User: The target is the uncharacterized Arabidopsis thaliana protein At4g26485.

Target sequence: MEISEKWIRHYSSTHKILLVGEGNFSFSLCLASAFGSAMNITATSLDSEDELSIKYMDAVDNINILKRYGCDIQHEVDVHTMSFDNSLSLQRYDRIVFNFPHAGSRFFGRELSSRAIESHKELVRGFLENAKEMLEEDGEIHITHKTTYPFSDWGIKKLGKGEGLKLLKKSKFELSHYPGYITKRGSGGRRSDDYFPVGECSTYMFTQS

Starting minibinder: MNFYVDRDMSFYDVQMIMDYGLEEYFKKNGLSTKDPAFKEIYDAMMEEYEKEGTLDVVEFLNR

Co-folded model of the target and the binder:
Amino acid sequence: MEISEKWIRHYSSTHKILLVGEGNFSFSLCLASAFGSAMNITATSLDSEDELSIKYMDAVDNINILKRYGCDIQHEVDVHTMSFDNSLSLQRYDRIVFNFPHAGSRFFGRELSSRAIESHKELVRGFLENAKEMLEEDGEIHITHKTTYPFSDWGIKKLGKGEGLKLLKKSKFELSHYPGYITKRGSGGRRSDDYFPVGECSTYMFTQS
Amino acid sequence: MNFYVDRDMSFYDVQMIMDYGLEEYFKKNGLSTKDPAFKEIYDAMMEEYEKEGTLDVVEFLNR
């Protein structure tokens, strides 16, 4: 019996996939489950292993399942430096994915709205700058982000253009297309493990221009 | 769904909850999130949150 390629939305079991900014690793696990394997998946988080166990009840269990699927798990991955990390940058990726990027995990309490937005945009810019160096030929960089005000002011398309990337497609994001994906707040304190409704979102898919 | 925010949350989480609550309100009333009123009402909610340190989105929208 010949083993066929498996797809879930934009992702194939044959893609080399780099996932950055994972929280509870449920998105990575969703892909692995759909493929029946994570041999081509590298799943990463900014959090240390210890931080994850504090922030998310299910992260450790999800990571253990991912390892049984053959997933490469990396902790403490900073998108601003990931292209210089030999554990990541010695291969090229067909898909590099950052769902719901935000800099809010560094800040609690009050912030000026303009300072917060600029911090988020700088995070996205740094991600794009590094990810574009890690793409396979015809590879894509995916960012999933809210499309309503004030999130529309982040200017995801403009940030991609500023890094010399072309927006290939902007596709509506539906959480229901990803069984088992549970979006969590992730900002620390008692509430970081709470379910987080996402509202109107799109996946922005960039290619090299 | 609980649409209450306070200063124990990150600013990003506050924005996400306020935005989602306003999206649900506009949906229930047959309004588009692209209507200029969306931004106007969101900004009013944020102004109150910044002054008071808390906001109940549903309570605010029913005033």
């Amino acid at each position: 019996m010949e083993i066929s390629e498996k797809w879930i939305r934009h992702y194939s079991s044959t893609h080399k996939i780099l996932l950055v900014g994972e929280g509870n690793f449920s998105f990575s696990l969703c892909l692995a489950s759909a493929f029946g394997s994570a041999m081509n998946i590298t799943a990463t988080s900014l959090d240390s292993e210890d931080e994850l166990s504090i922030k998310y009840m299910d992260a450790v269990d999800n990571i253990n399942i991912l390892k049984r699927y053959g997933c490469d798990i990396q902790h403490e991955v900073d998108v601003h430096t990931m292209s210089f990390d030999n554990s990541l940058s010695l291969q090229r990726y067909d898909r590099i994915v950052f769902n719901f990027p935000h800099a809010g995990s560094r800040f609690f309490g009050r912030e000026l709205s303009s300072r917060a937005i600029e911090s988020h945009k700088e995070l996205v810019r740094g991600f794009l700058e590094n990810a574009k160096e890690m793409l396979e030929e015809d590879g894509e960089i995916h960012i999933t982000h809210k499309t309503t005000y004030p999130f529309s002011d982040w200017g995801i398309k403009k940030l991609g253009k500023g890094e010399g990337l072309k927006l290939l497609k902007k596709s509506k994001f539906e959480l229901s297309h990803y069984p088992g994906y549970i979006t969590k707040r992730g900002s620390g304190g008692r509430r970081s493990d709470d379910y987080f409704p996402v509202g109107e979102c799109s996946t922005y898919m960039f290619t090299q221009s | 769904m609980n649409f209450y925010v306070d200063r124990d949350m990150s600013f990003y989480d506050v924005q996400m909850i306020m935005d989602y609550g306003l999206e649900e309100y506009f949906k229930k009333n047959g309004l588009s999130t692209k209507d200029p009123a969306f931004k106007e009402i969101y900004d009013a909610m944020m102004e109150e949150y910044e002054k008071e340190g808390t906001l109940d989105v549903v309570e605010f929208l029913n005033r």

Model: All structures and binding outcomes here are computed predictions, not measurements.

User: Binder loop residue T33 touches target T148 and hydrogen-bonds to target E200. Would T33H give me a better binder?

Model: No, an equivalent one is predicted, so the start remains the parent. Histidine keeps T148 but loses E200, suggesting that this hydrogen bond is dispensable.

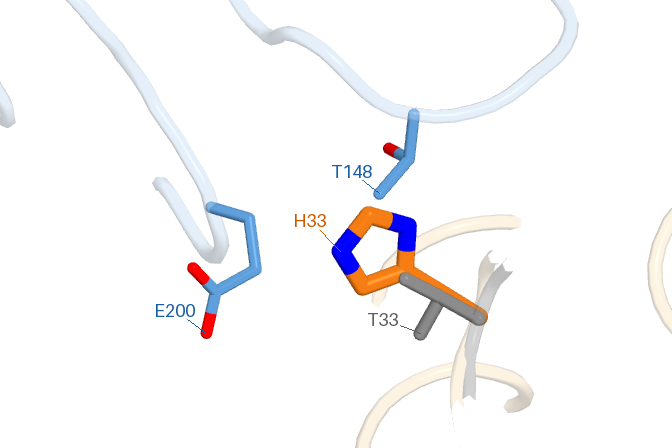
T33H, with the old side chain gray, the new one orange, and target T148 and E200 blue. In every panel, a dashed line is a polar contact in that particular model; the description keeps to bonds found in a majority of the models.

User: In the binder's first helix, D19 salt-bridges target K146 and contacts T148 and F151. In its second, D43 hydrogen-bonds to target Y149. With D19Q/D43W, would binding remain the same?

Model: No, it is predicted to fall sharply. Glutamine hydrogen-bonds to target K146, T148 and the Y149 backbone but forfeits the salt bridge. Tryptophan keeps Y149 and reaches target G109, R110 and S113. Its bulk may unsettle the fit, though neither swap can be blamed alone.

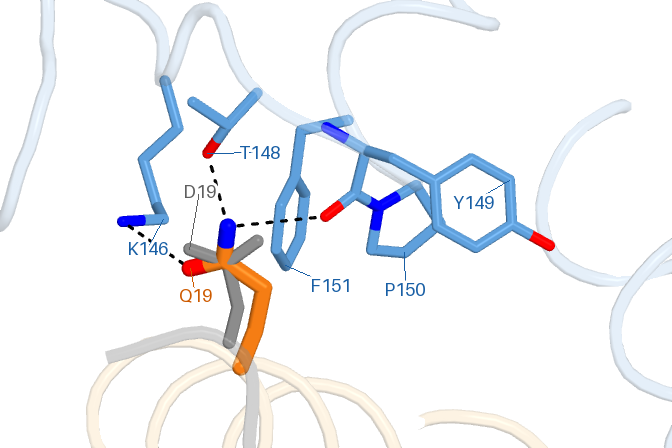
D19Q beside target K146, T148, Y149, P150 and F151.

User: Y42, in the binder's second helix, rests against target Y149 and P150. Does Y42F bind more tightly than the parent?

Model: Yes, it is modelled as tighter and becomes the parent. Phenylalanine keeps both contacts, and binder Q15 now reaches P150 too. This ring-and-proline surface probably suits an aromatic side chain without a hydroxyl, which is costly to take out of water.

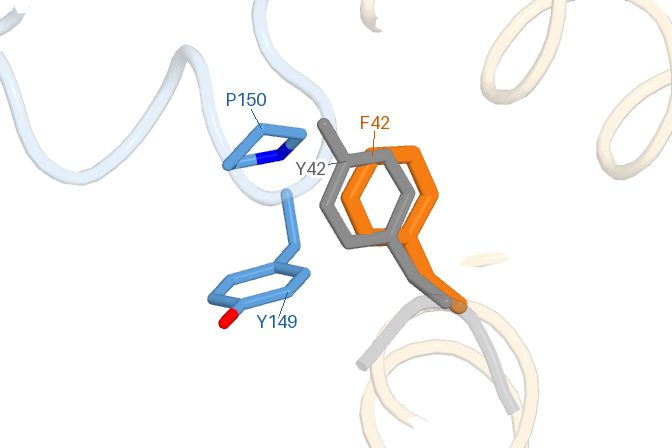
Y42F beside target Y149 and P150.

User: Binder F42 lies on that pair, while N62 in the third helix has no lasting target contact. Does F42Y/N62S strengthen or weaken binding?

Model: It is predicted to weaken it. Tyrosine meets the same pair, and serine also stays off the target. The restored hydroxyl is the likely cause, since removing it alone helps.

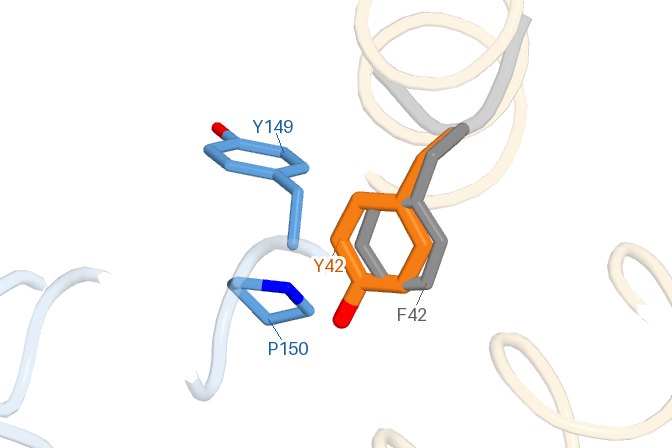
F42Y beside target Y149 and P150.

User: F38, in the binder's second helix, touches target T148 and Y149. Would F38Y compromise the binder's hold?

Model: Unlikely; the predicted hold stays about the same, and the parent stands. Tyrosine keeps T148 but loses Y149, so this position seems to accept either ring.

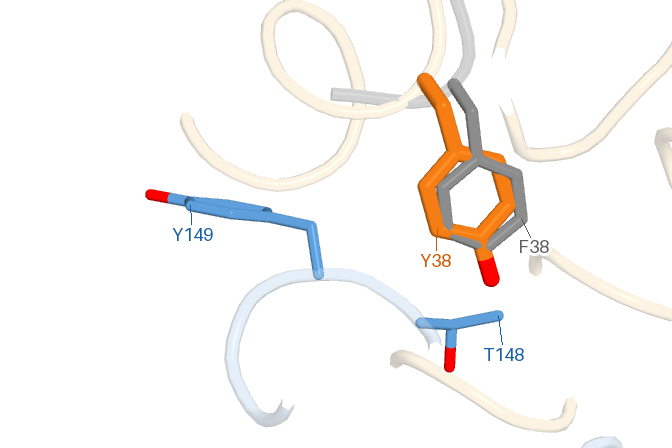
F38Y beside target T148 and Y149.

User: F11, in the binder's first helix, leans on target S113 and A116. After F11L, does the binder attach better?

Model: Yes, slightly better in the prediction, so F11L joins Y42F in the parent. Leucine keeps S113, loses A116 and forms a backbone-to-backbone hydrogen bond with target F107. A smaller side chain may let the main chains approach.

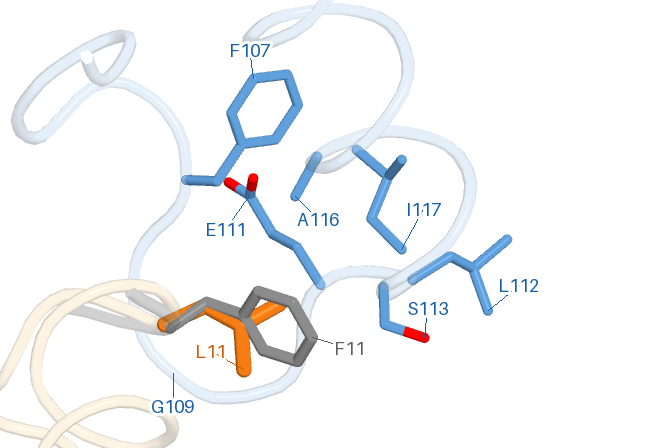
F11L near target F107, S113 and A116.

User: Binder loop residue M9 only grazes target F108, G109 and R191. Would ordering M9V give me a better binder?

Model: No, probably a worse one by prediction, so M9 stays. Valine settles against R191, while binder I17 loses target F196. A branched side chain might constrain the loop, but the contacts give no clear explanation.

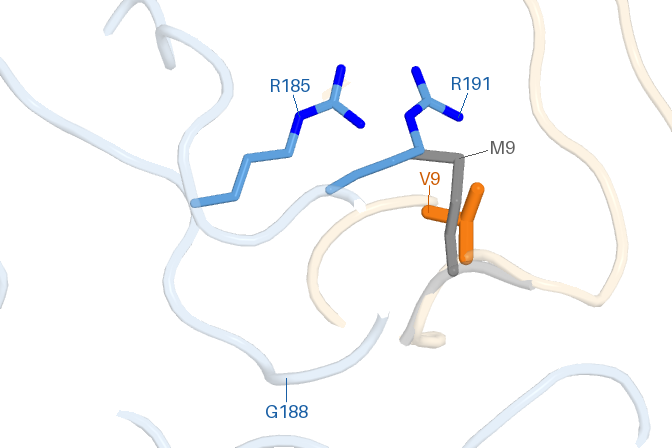
M9V near target R185, G188 and R191.

User: Binder I17, in the first helix, touches target F196, and binder F38 meets target T148 and Y149. If I17D/F38Y were the only difference from the parent, would binding remain the same?

Model: Yes, computed binding is about level, and neither swap is kept. Aspartate trades F196 for a salt bridge with target R185, while tyrosine touches only T148. The new charge pairing may offset the lost hydrophobic contact.

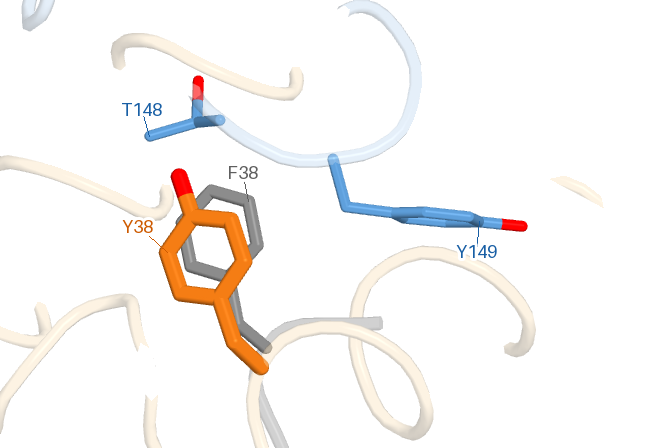
F38Y beside target T148 and Y149.

User: Binder D19 still pairs with target K146 and contacts T148 and F151, with binder F38 against target T148 and Y149. Does D19T/F38Y bind more tightly than the parent?

Model: Yes, slightly more tightly as modelled, and both swaps carry forward. Threonine replaces the K146 salt bridge with a hydrogen bond, keeps F151 and loses T148. Tyrosine retains both neighbours and hydrogen-bonds to the Y149 backbone. F38Y alone is neutral in an earlier parent, so the gain may come from threonine or from the combination.

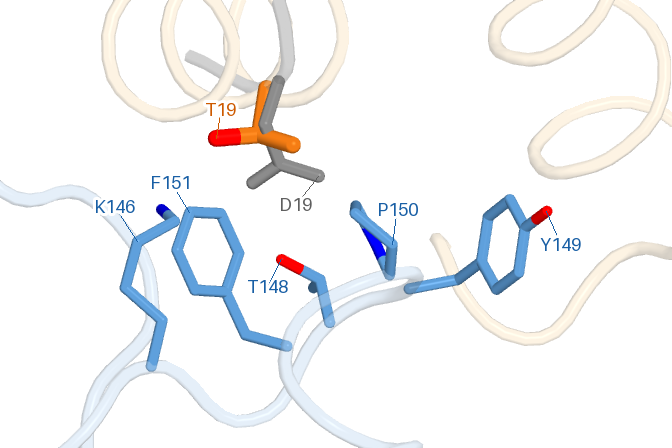
D19T near target K146, T148 and F151.

User: Binder loop residue R7 lies against target F108, and binder L11 against target F107 and S113. Is R7V/L11I predicted to strengthen or weaken binding?

Model: Neither; predicted binding hardly moves, and the parent is unchanged. Valine only brushes F108, while isoleucine keeps both neighbours and makes a backbone hydrogen bond with F107. Isoleucine seems a fair substitute for leucine, though opposing effects could cancel.

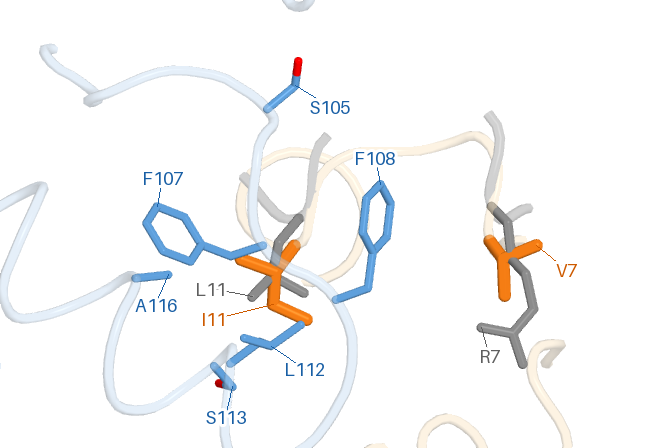
R7V/L11I near target F107, F108 and S113.

User: Binder F42 sits on target Y149 and P150. Would F42W loosen the hold?

Model: Unlikely; the hold is expected to stay about the same, and F42 remains. Tryptophan covers the same pair, so there appears to be room for a larger ring but no net reward.

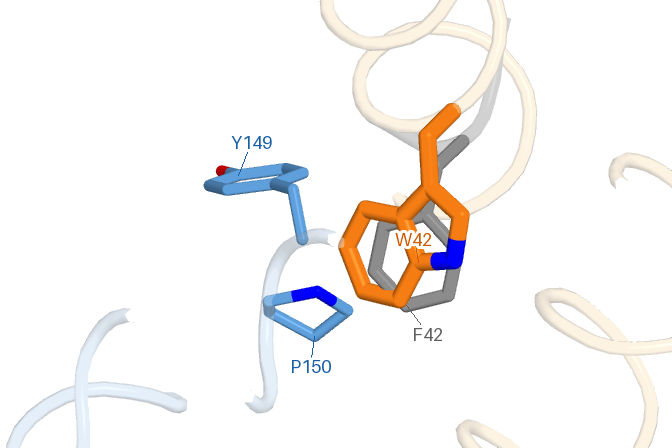
F42W beside target Y149 and P150.

User: Y12, in the binder's first helix, nestles among target H102, H120, F151 and W154. Does the Y12Q design attach better?

Model: No, it is predicted to attach less well. Glutamine touches H102 and hydrogen-bonds to H120 but loses F151 and W154. That bond apparently cannot replace a broad ring in this aromatic pocket.

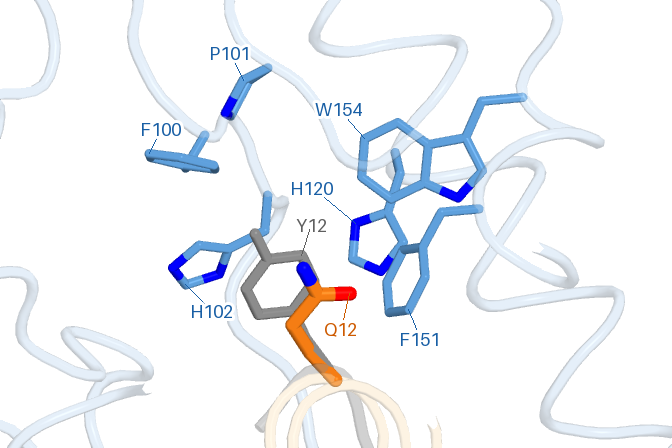
Y12Q among target H102, H120, F151 and W154.

User: E23, in the binder's first helix, salt-bridges target K146 and hydrogen-bonds to target T148 and the E200 backbone, close to E200's own negative charge. Would E23Y give me a better binder?

Model: No, a worse one is predicted. Tyrosine lies along target T148, G199 and E200 without the salt bridge or hydrogen bonds. Those probably outweigh any relief from charge repulsion.

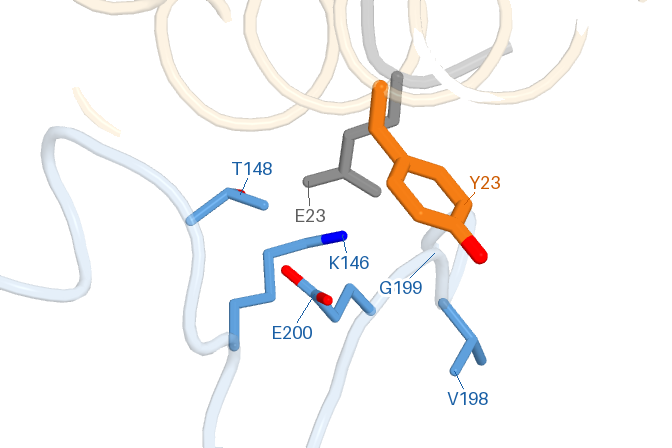
E23Y near target K146, T148, G199 and E200.

User: The parent keeps E23 and its links to target K146, T148 and E200. With E23L, would binding remain the same?

Model: No, computed binding decreases. Leucine only skims target T148, G199 and E200. As with tyrosine, losing glutamate's polar network is the likely cost.

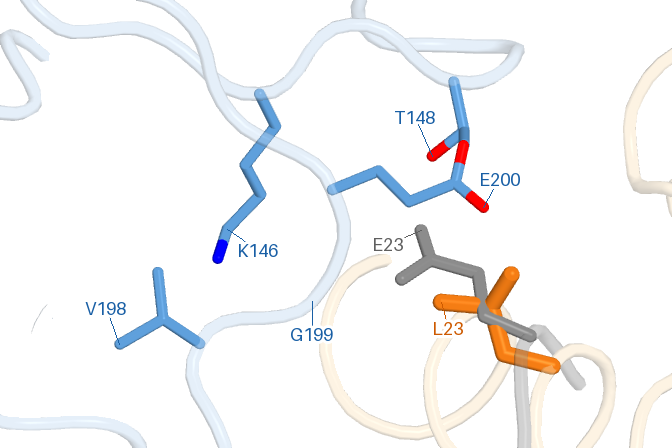
E23L near target K146, T148, G199 and E200.

User: Which design ranks best overall?

Model: The F11L/D19T/F38Y/Y42F design, which is predicted to bind far better than the start and has a confidently modelled interface.

Its sequence: MNFYVDRDMSLYDVQMIMTYGLEEYFKKNGLSTKDPAYKEIFDAMMEEYEKEGTLDVVEFLNR

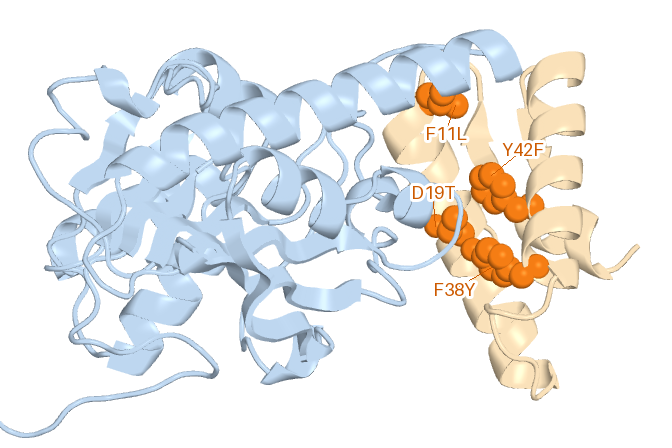
The final complex, with the target pale blue, the binder pale orange and the F11L/D19T/F38Y/Y42F side chains as orange spheres.

User: What does this target want from a binder?

Model: On the binder's first helix, the predictions favor an aromatic ring at 12 for the pocket of target H102, H120, F151 and W154, and glutamate at 23 for target K146, T148 and the E200 backbone. Leucine slightly outdoes phenylalanine at 11. Binder M16 covers target F151 and F196, though no swap tests it.

On the second helix, they favor phenylalanine or tryptophan at 42 against target Y149 and P150. Tyrosine at 38, paired with the first helix's threonine at 19, adds a little. Binder positions 7, 17 and 33 appear more forgiving.

They argue against glutamine at 12, tyrosine or leucine at 23, tyrosine at 42, probably valine at 9, and above all the D19Q/D43W combination.